The starting design is a 74-residue minibinder that lays its first two helices against an NTF2 domain-containing protein from seed plants.

Target sequence: MDPDTVAKAFVEHYYNMFDSNRAGLANLYQDASMLTFEGQKTQGSQNIVAKLTALPFHQCKHHITTVDCQPSGPAGGMLVFVSGNLQLAGEQHALKFSQMFHLMPTPQGSYYVYNDIFRLNYA

Starting design: GPLPSLSPAEREEARREFREEFRLILKIILALGPTEGNLEEFRRRGRRAEREHYGLPPDNAAAELFAEVMAEAQ

Modelled complex:
């Protein structure tokens, strides 16, 4: 399967879930997963989703500008780099962001987020 | 090198845009559970953006915004 097709499908699924049912993201992380959000590190699926659901993003929409991907070594991993805009309800200006996903395969033939780095691009 | 001077009207618009964006970013950082490290980073990036992206003189817009938001969080 073409890596670009897999990466784009994952990104669409991830942000649709984030924007509509953020608690459901727990299925995409595992105990070994790590999120760094604006420099704050969080490890483990439960902790990561708790952090994400506590964000003041109650009604938000991710608009994706670019998606790049490449293999991350011989174990079937994939690096996915996303740039886009985050629109929060009630705010006039969208926030520019970048996000890196390091995806790893599951035994079921799907992917999970092994590493996740999110930055607001405000300077 | 330094940016060209802004007219008074251009400066007010740039200052407004800077404050709107950075107020929101700081509120997000506060909701994350701020650390000394990410507040320090926010202040550094705010001063840089004020000068480099908005073309404002070093007139404390970032510091004033920080003080206002932190006072509201009290």

On binder helix 1, Leu24, Ile25, Ile28 and Leu32 cover a largely hydrophobic target surface that includes Phe37, Phe57, Leu95 and Leu120. On helix 2, Glu41 and Arg45 form salt bridges with target Arg119 and Glu38, respectively, while Phe42 rests against target Tyr122. All structures and outcomes here are model predictions, so experiments might show something different.

Each design mutates the parent sequence, meaning the best one so far.

## Design 1: Positions 20, 24, 32 and 41

Glu20→Tyr, Leu24→Arg, Leu32→His and Glu41→Asp change residues that touch, respectively, target His93, the Leu88/Glu91/Leu95 patch, the Phe37/Lys51/Leu55 patch and Arg119. The variant is predicted to preserve affinity, and the parent sequence stays.

Tyr20 and Arg24 engage target Glu91, His32 shifts toward Ala54 and Pro56, and Asp41 keeps the salt bridge. Gains and losses may cancel.

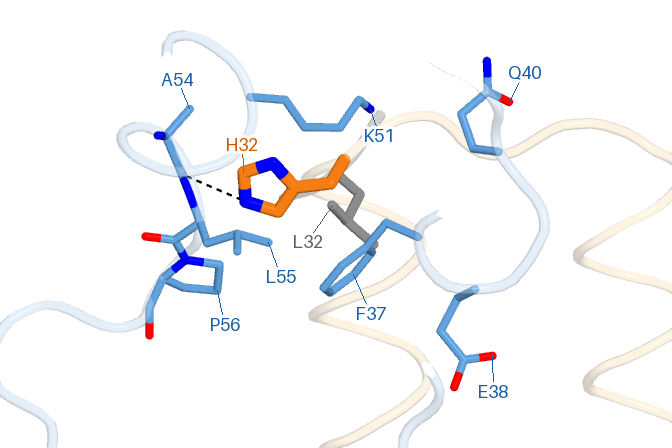
Leu32→His near target Phe37, Lys51 and Leu55, with the old side chain gray, the new one orange and target residues blue. Dashes in these pictures mark polar contacts in a single prediction; a bond that most other predictions lack is treated as absent in the text.

## Design 2: Position 20

Glu20→Gln removes the charge from a residue hydrogen-bonded to target His93. The modelled effect on binding is negligible, and the mutation is dropped.

Gln20 only grazes target Gln92 and His93, which suggests that the original bond contributes little.

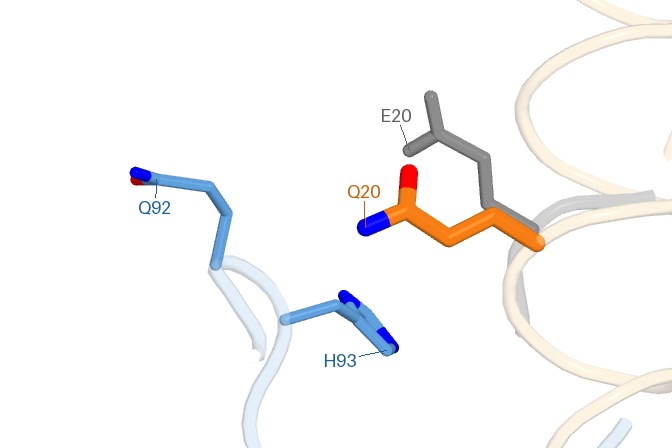
Glu20→Gln beside target Gln92 and His93.

## Design 3: Positions 38 and 46

Asn38→Gln lengthens a side chain that brushes target Glu38 and Gln40, while Gly46→Asn changes a residue with no lasting partner. This form is predicted to outperform the parent sequence and replaces it.

Neither new residue makes a firm contact, although binder Ile29 and Leu32 now meet target Glu38. Replacing glycine may steady helix 2, but the contacts do not settle the cause.

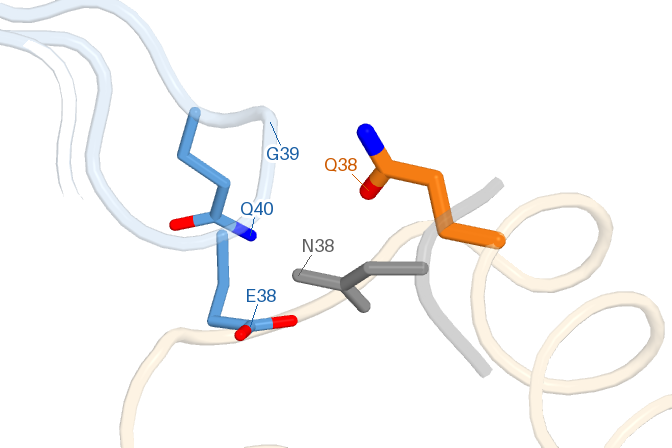
Asn38→Gln beside target Glu38, Gly39 and Gln40.

## Design 4: Positions 25, 32, 49 and 58

Ile25→Arg alters a residue lying against target Leu95, Leu120 and Tyr122, and Leu32→Met one against Phe37 and Glu38. Ala49→Val changes a neighbour of target Ala123, and Pro58→Ala lies off the interface. Predicted binding is reduced, so none is kept.

Arg25 no longer reaches target Leu95, and binder Phe22 and Phe42 lose Tyr122. A charge on this hydrophobic patch may be costly, though the other mutations could share the blame.

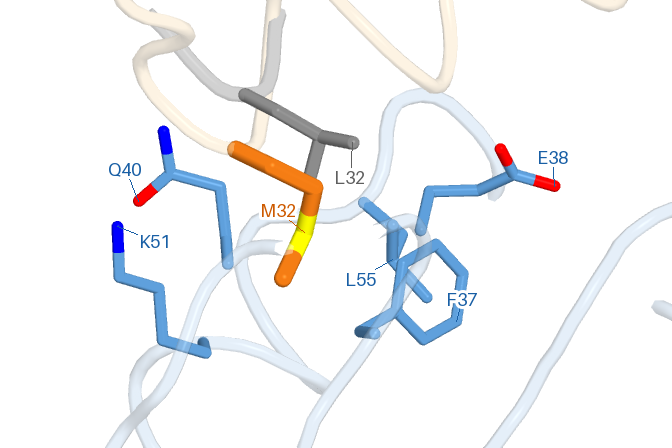
Leu32→Met near target Phe37, Gln40 and Lys51.

## Design 5: Positions 16 and 21

Arg16→Glu and Glu21→Lys reverse two charges on helix 1. Arg16 has no regular partner, and Glu21 only skims target His93 and residues 121–123. The binder is predicted to hold more tightly, and both mutations carry forward.

Lys21 lies along target His93 and Leu95 and hydrogen-bonds to the Ala94 backbone, while Glu16 has no firm partner. Lysine's long hydrocarbon stem and terminal amine plausibly suit this mixed surface, but neither mutation is tested alone.

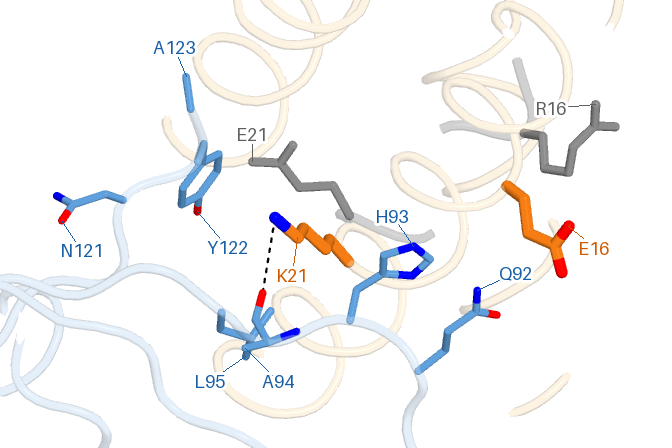
Glu21→Lys and Arg16→Glu, with target His93, Ala94 and Leu95.

## Design 6: Position 24

Leu24→Gln puts a polar group where leucine touches target Leu88, Glu91 and Leu95. It renders the binder more potent in the model and joins the parent sequence.

Gln24 gives up Leu88, keeps the other partners and hydrogen-bonds to the target's His93 backbone. At this edge of the hydrophobic patch, an amide apparently offers both packing and a useful polar contact.

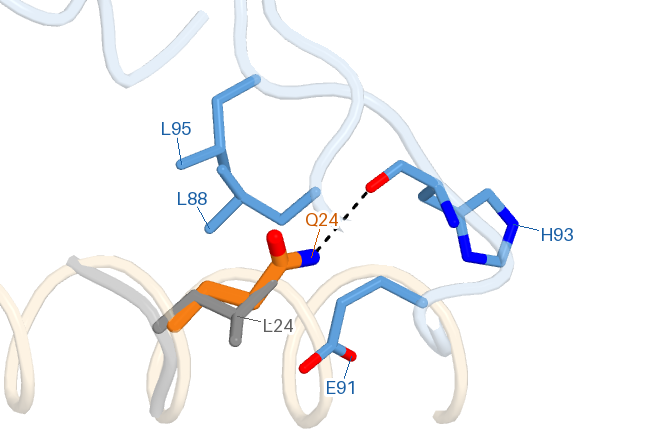
Leu24→Gln among target Leu88, Glu91, His93 and Leu95.

## Design 7: Position 41

Glu41→Gln neutralizes the salt-bridge partner of target Arg119. The variant is predicted to lower affinity sharply and is discarded.

Gln41 finds no lasting partner, and binder Phe42 and Arg45 lose target Tyr122. Glutamine is nearly the same size as glutamate, and aspartate keeps the bridge in Design 1, so negative charge is probably what matters.

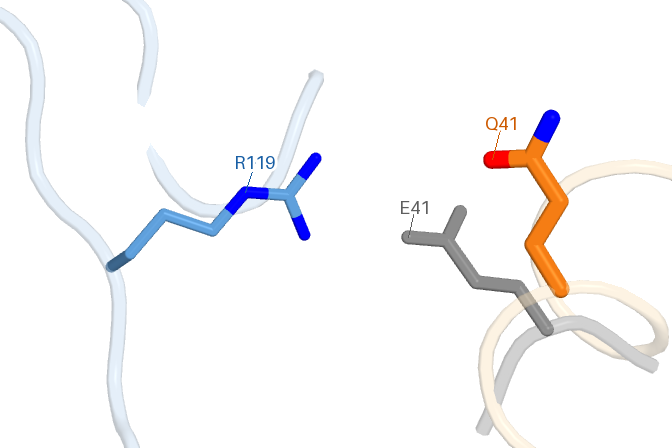
Glu41→Gln beside target Arg119.

## Design 8: Positions 28 and 45

Ile28→Val shortens a residue nestled against target Phe37, Phe57 and Leu120. Arg45→Glu reverses a charge that pairs with target Glu38, on a side chain also touching Tyr122 and the Leu120 backbone. Computed target engagement falls steeply, and the parent sequence stands.

Val28 keeps its partners, whereas Glu45 retains only Tyr122. The lost polar contacts are the likelier cause, although valine may also fill the space less well.

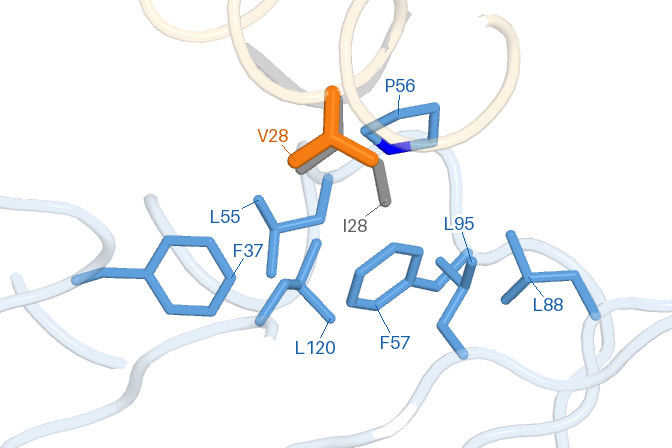
Ile28→Val near target Phe37, Phe57 and Leu120.

## Design 9: Positions 21 and 25

Lys21→Arg and Ile25→Leu are conservative mutations, the first facing target residues 93–95 and the second Leu95, Leu120 and Tyr122. This form is predicted to perform worse than the parent sequence and is set aside.

Both new residues keep the same partners, but binder Ile28 loses target Phe37 and Gly33 loses its backbone bond to Gln40. A subtle change in shape may shift helix 1.

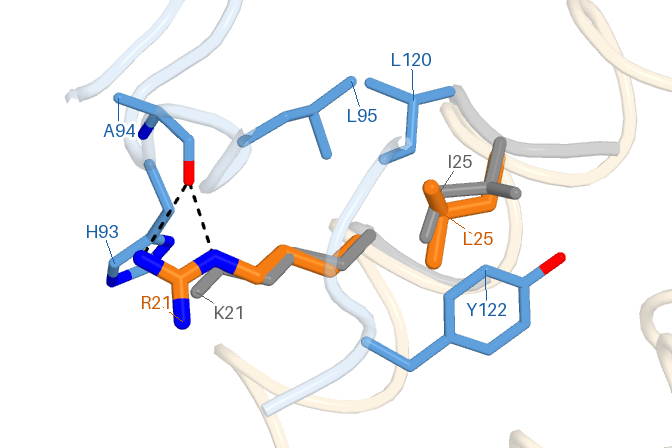
Lys21→Arg and Ile25→Leu, with target His93, Leu95, Leu120 and Tyr122.

## Design 10: Positions 49 and 53

Ala49→Ile enlarges a residue touching target Tyr122, and His53→Ala trims one touching Ala123. Modelled binding is greatly reduced, and neither is retained.

Ile49 reaches both target residues while Ala53 almost loses contact, and the salt bridges of binder Glu41 and Arg45 disappear. Extra bulk at 49 may lever helix 2 out of position.

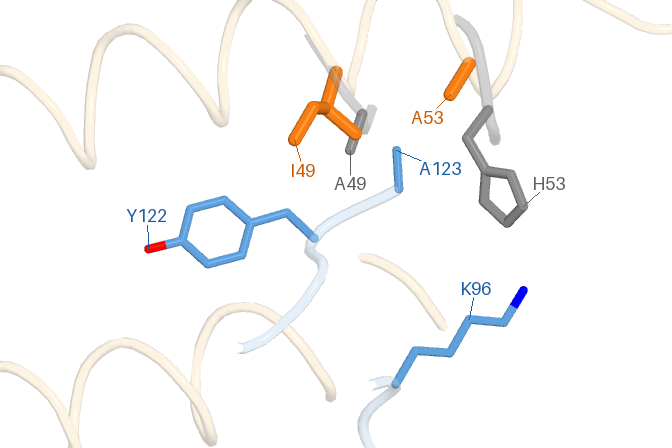
Ala49→Ile and His53→Ala near target Lys96, Tyr122 and Ala123.

## Design 11: Positions 24 and 25

Gln24→Leu reverts the residue bonded to the target's His93 backbone, and Ile25→Glu introduces a charge against target Leu95, Leu120 and Tyr122. The binder is expected to hold far more loosely, so the parent sequence remains.

Leu24 regains target Leu88 but forfeits the hydrogen bond, and binder Glu41 loses its salt bridge. Design 6 already favors glutamine at 24, and placing the Glu25 carboxylate among hydrophobic groups probably adds to the cost.

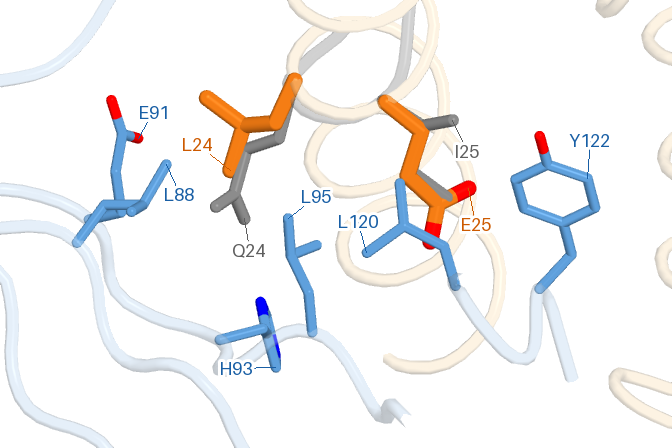
Gln24→Leu and Ile25→Glu, with target His93, Leu95, Leu120 and Tyr122.

## Design 12: Positions 28 and 45

Ile28→Arg changes the residue facing target Phe37, Phe57 and Leu120, while Arg45→Val replaces the partner of target Glu38. Together they make the binder far less potent in the prediction, and both are dropped.

The model cannot place this variant reliably, so its contacts are unknown. Burying a charge and removing a salt bridge could each be damaging.

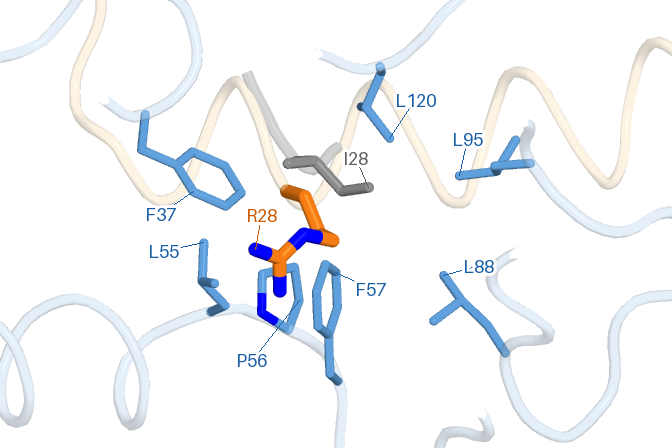
Ile28→Arg near target Phe37, Phe57 and Leu120, with the variant superimposed on the parent sequence's pose.

## Design 13: Positions 28 and 53

Ile28→Leu reshapes the same hydrophobic contact, and His53→Tyr enlarges the neighbour of target Ala123. The variant is predicted to weaken affinity severely and goes no further.

Leu28 trades target Leu120 for Pro56, Tyr53 hydrogen-bonds to target Lys96, and binder Lys21 loses its bond to Ala94. Isoleucine's branching may fit better, though tyrosine's bulk could also be responsible.

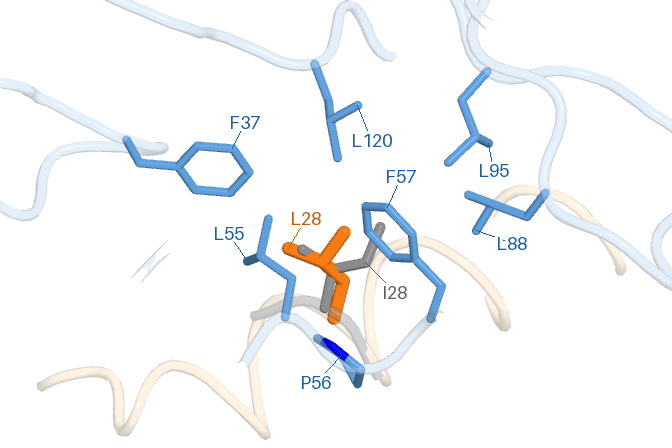
Ile28→Leu near target Phe37, Pro56, Phe57 and Leu120.

## Design 14: Positions 4, 12, 20 and 35

Pro4→Ala, Glu12→Ala and Thr35→Ser change residues without regular target partners. Glu20→Ser shortens one that now contacts target residues 91–93, close to the like charge of Glu91. Computed engagement improves, and this becomes the parent sequence.

Ser20 touches only target His93, and binder Lys21 loses its bond to Ala94. Relief of repulsion may help, but removing this charge makes little difference in Design 2, on an earlier background, and the other mutations may contribute.

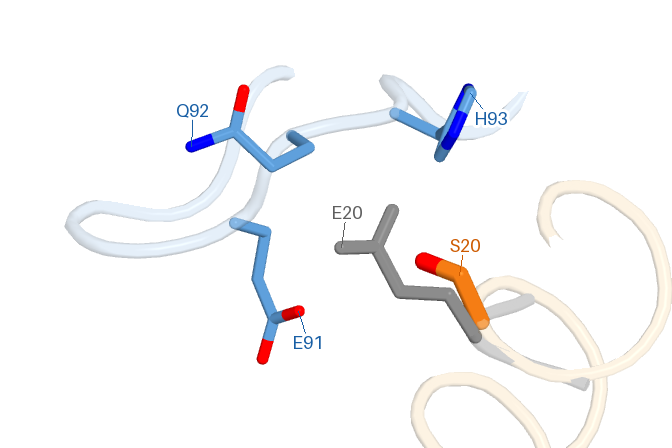
Glu20→Ser beside target Glu91, Gln92 and His93.

## Design 15: Positions 53 and 61

His53→Val changes the contact with target Ala123, while Ala61→Leu sits on helix 3, off the interface. This form is predicted to perform on a par with the parent sequence, which is retained.

Val53 still touches Ala123, and Leu61 gains no partner, suggesting that position 53 does not specifically need histidine.

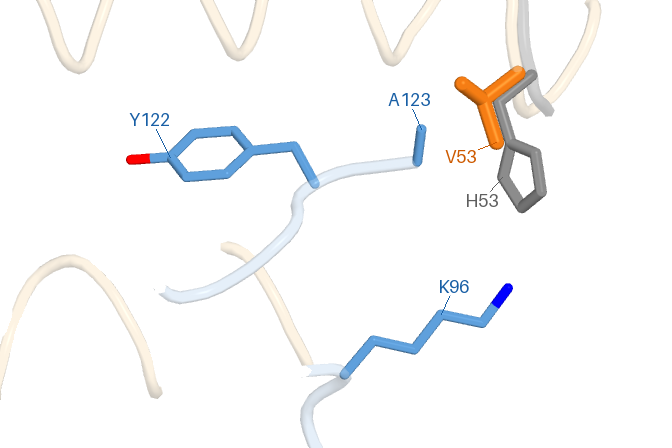
His53→Val near target Lys96, Tyr122 and Ala123.

## Design 16: Positions 17, 20, 45 and 54

Glu17→Asp and Ser20→Gly shorten neighbours of target His93. Arg45→Glu reverses the charge facing target Glu38, and Tyr54→His alters a residue grazing Tyr122. Predicted binding drops heavily, and the mutations are discarded.

Asp17 hydrogen-bonds to His93, but Gly20 and Glu45 are left with only glancing contacts and His54 with none. The echo of Design 8 points to the loss of Arg45, although glycine may also loosen helix 1.

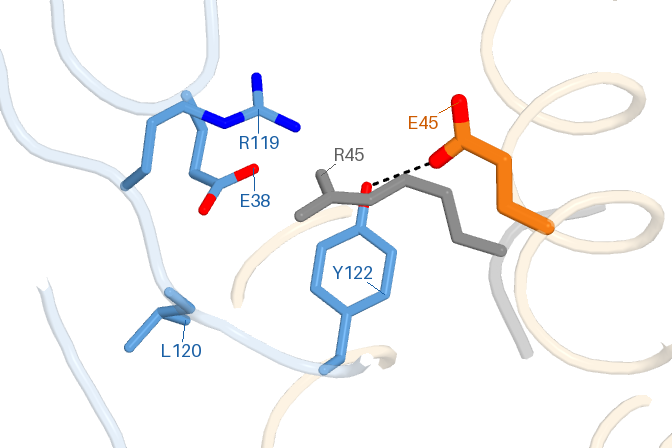
Arg45→Glu near target Glu38, Arg119, Leu120 and Tyr122.

## The resulting binder

Design 14 is the best overall, with a confidently modelled interface and far better predicted binding than the start. It carries Pro4→Ala, Glu12→Ala, Arg16→Glu, Glu20→Ser, Glu21→Lys, Leu24→Gln, Thr35→Ser, Asn38→Gln and Gly46→Asn.

Final sequence: GPLASLSPAERAEAREEFRSKFRQILKIILALGPSEGQLEEFRRRNRRAEREHYGLPPDNAAAELFAEVMAEAQ

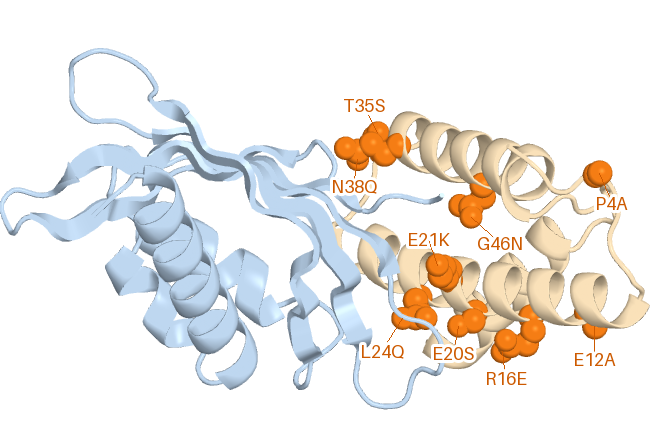
The final complex, with the target pale blue, the binder pale orange and side chains that differ from the start as orange spheres.

The predictions favor a hydrophobic centre, with binder Ile25 and Ile28 covering target Phe37, Phe57, Leu95, Leu120 and Tyr122. Beside it, they favor a negative charge at binder position 41 for target Arg119, and arginine at 45 for target Glu38 and the Leu120 backbone. Along target residues 91–95, they prefer a hydrogen-bonding glutamine at binder position 24, with Lys21 and a small Ser20 supported less directly.

They argue against neutralizing Glu41, replacing Arg45, adding bulk at 49, and charging or even reshaping the isoleucines at 25 and 28. Of these warnings, only the one for Glu41 rests on a mutation tested alone.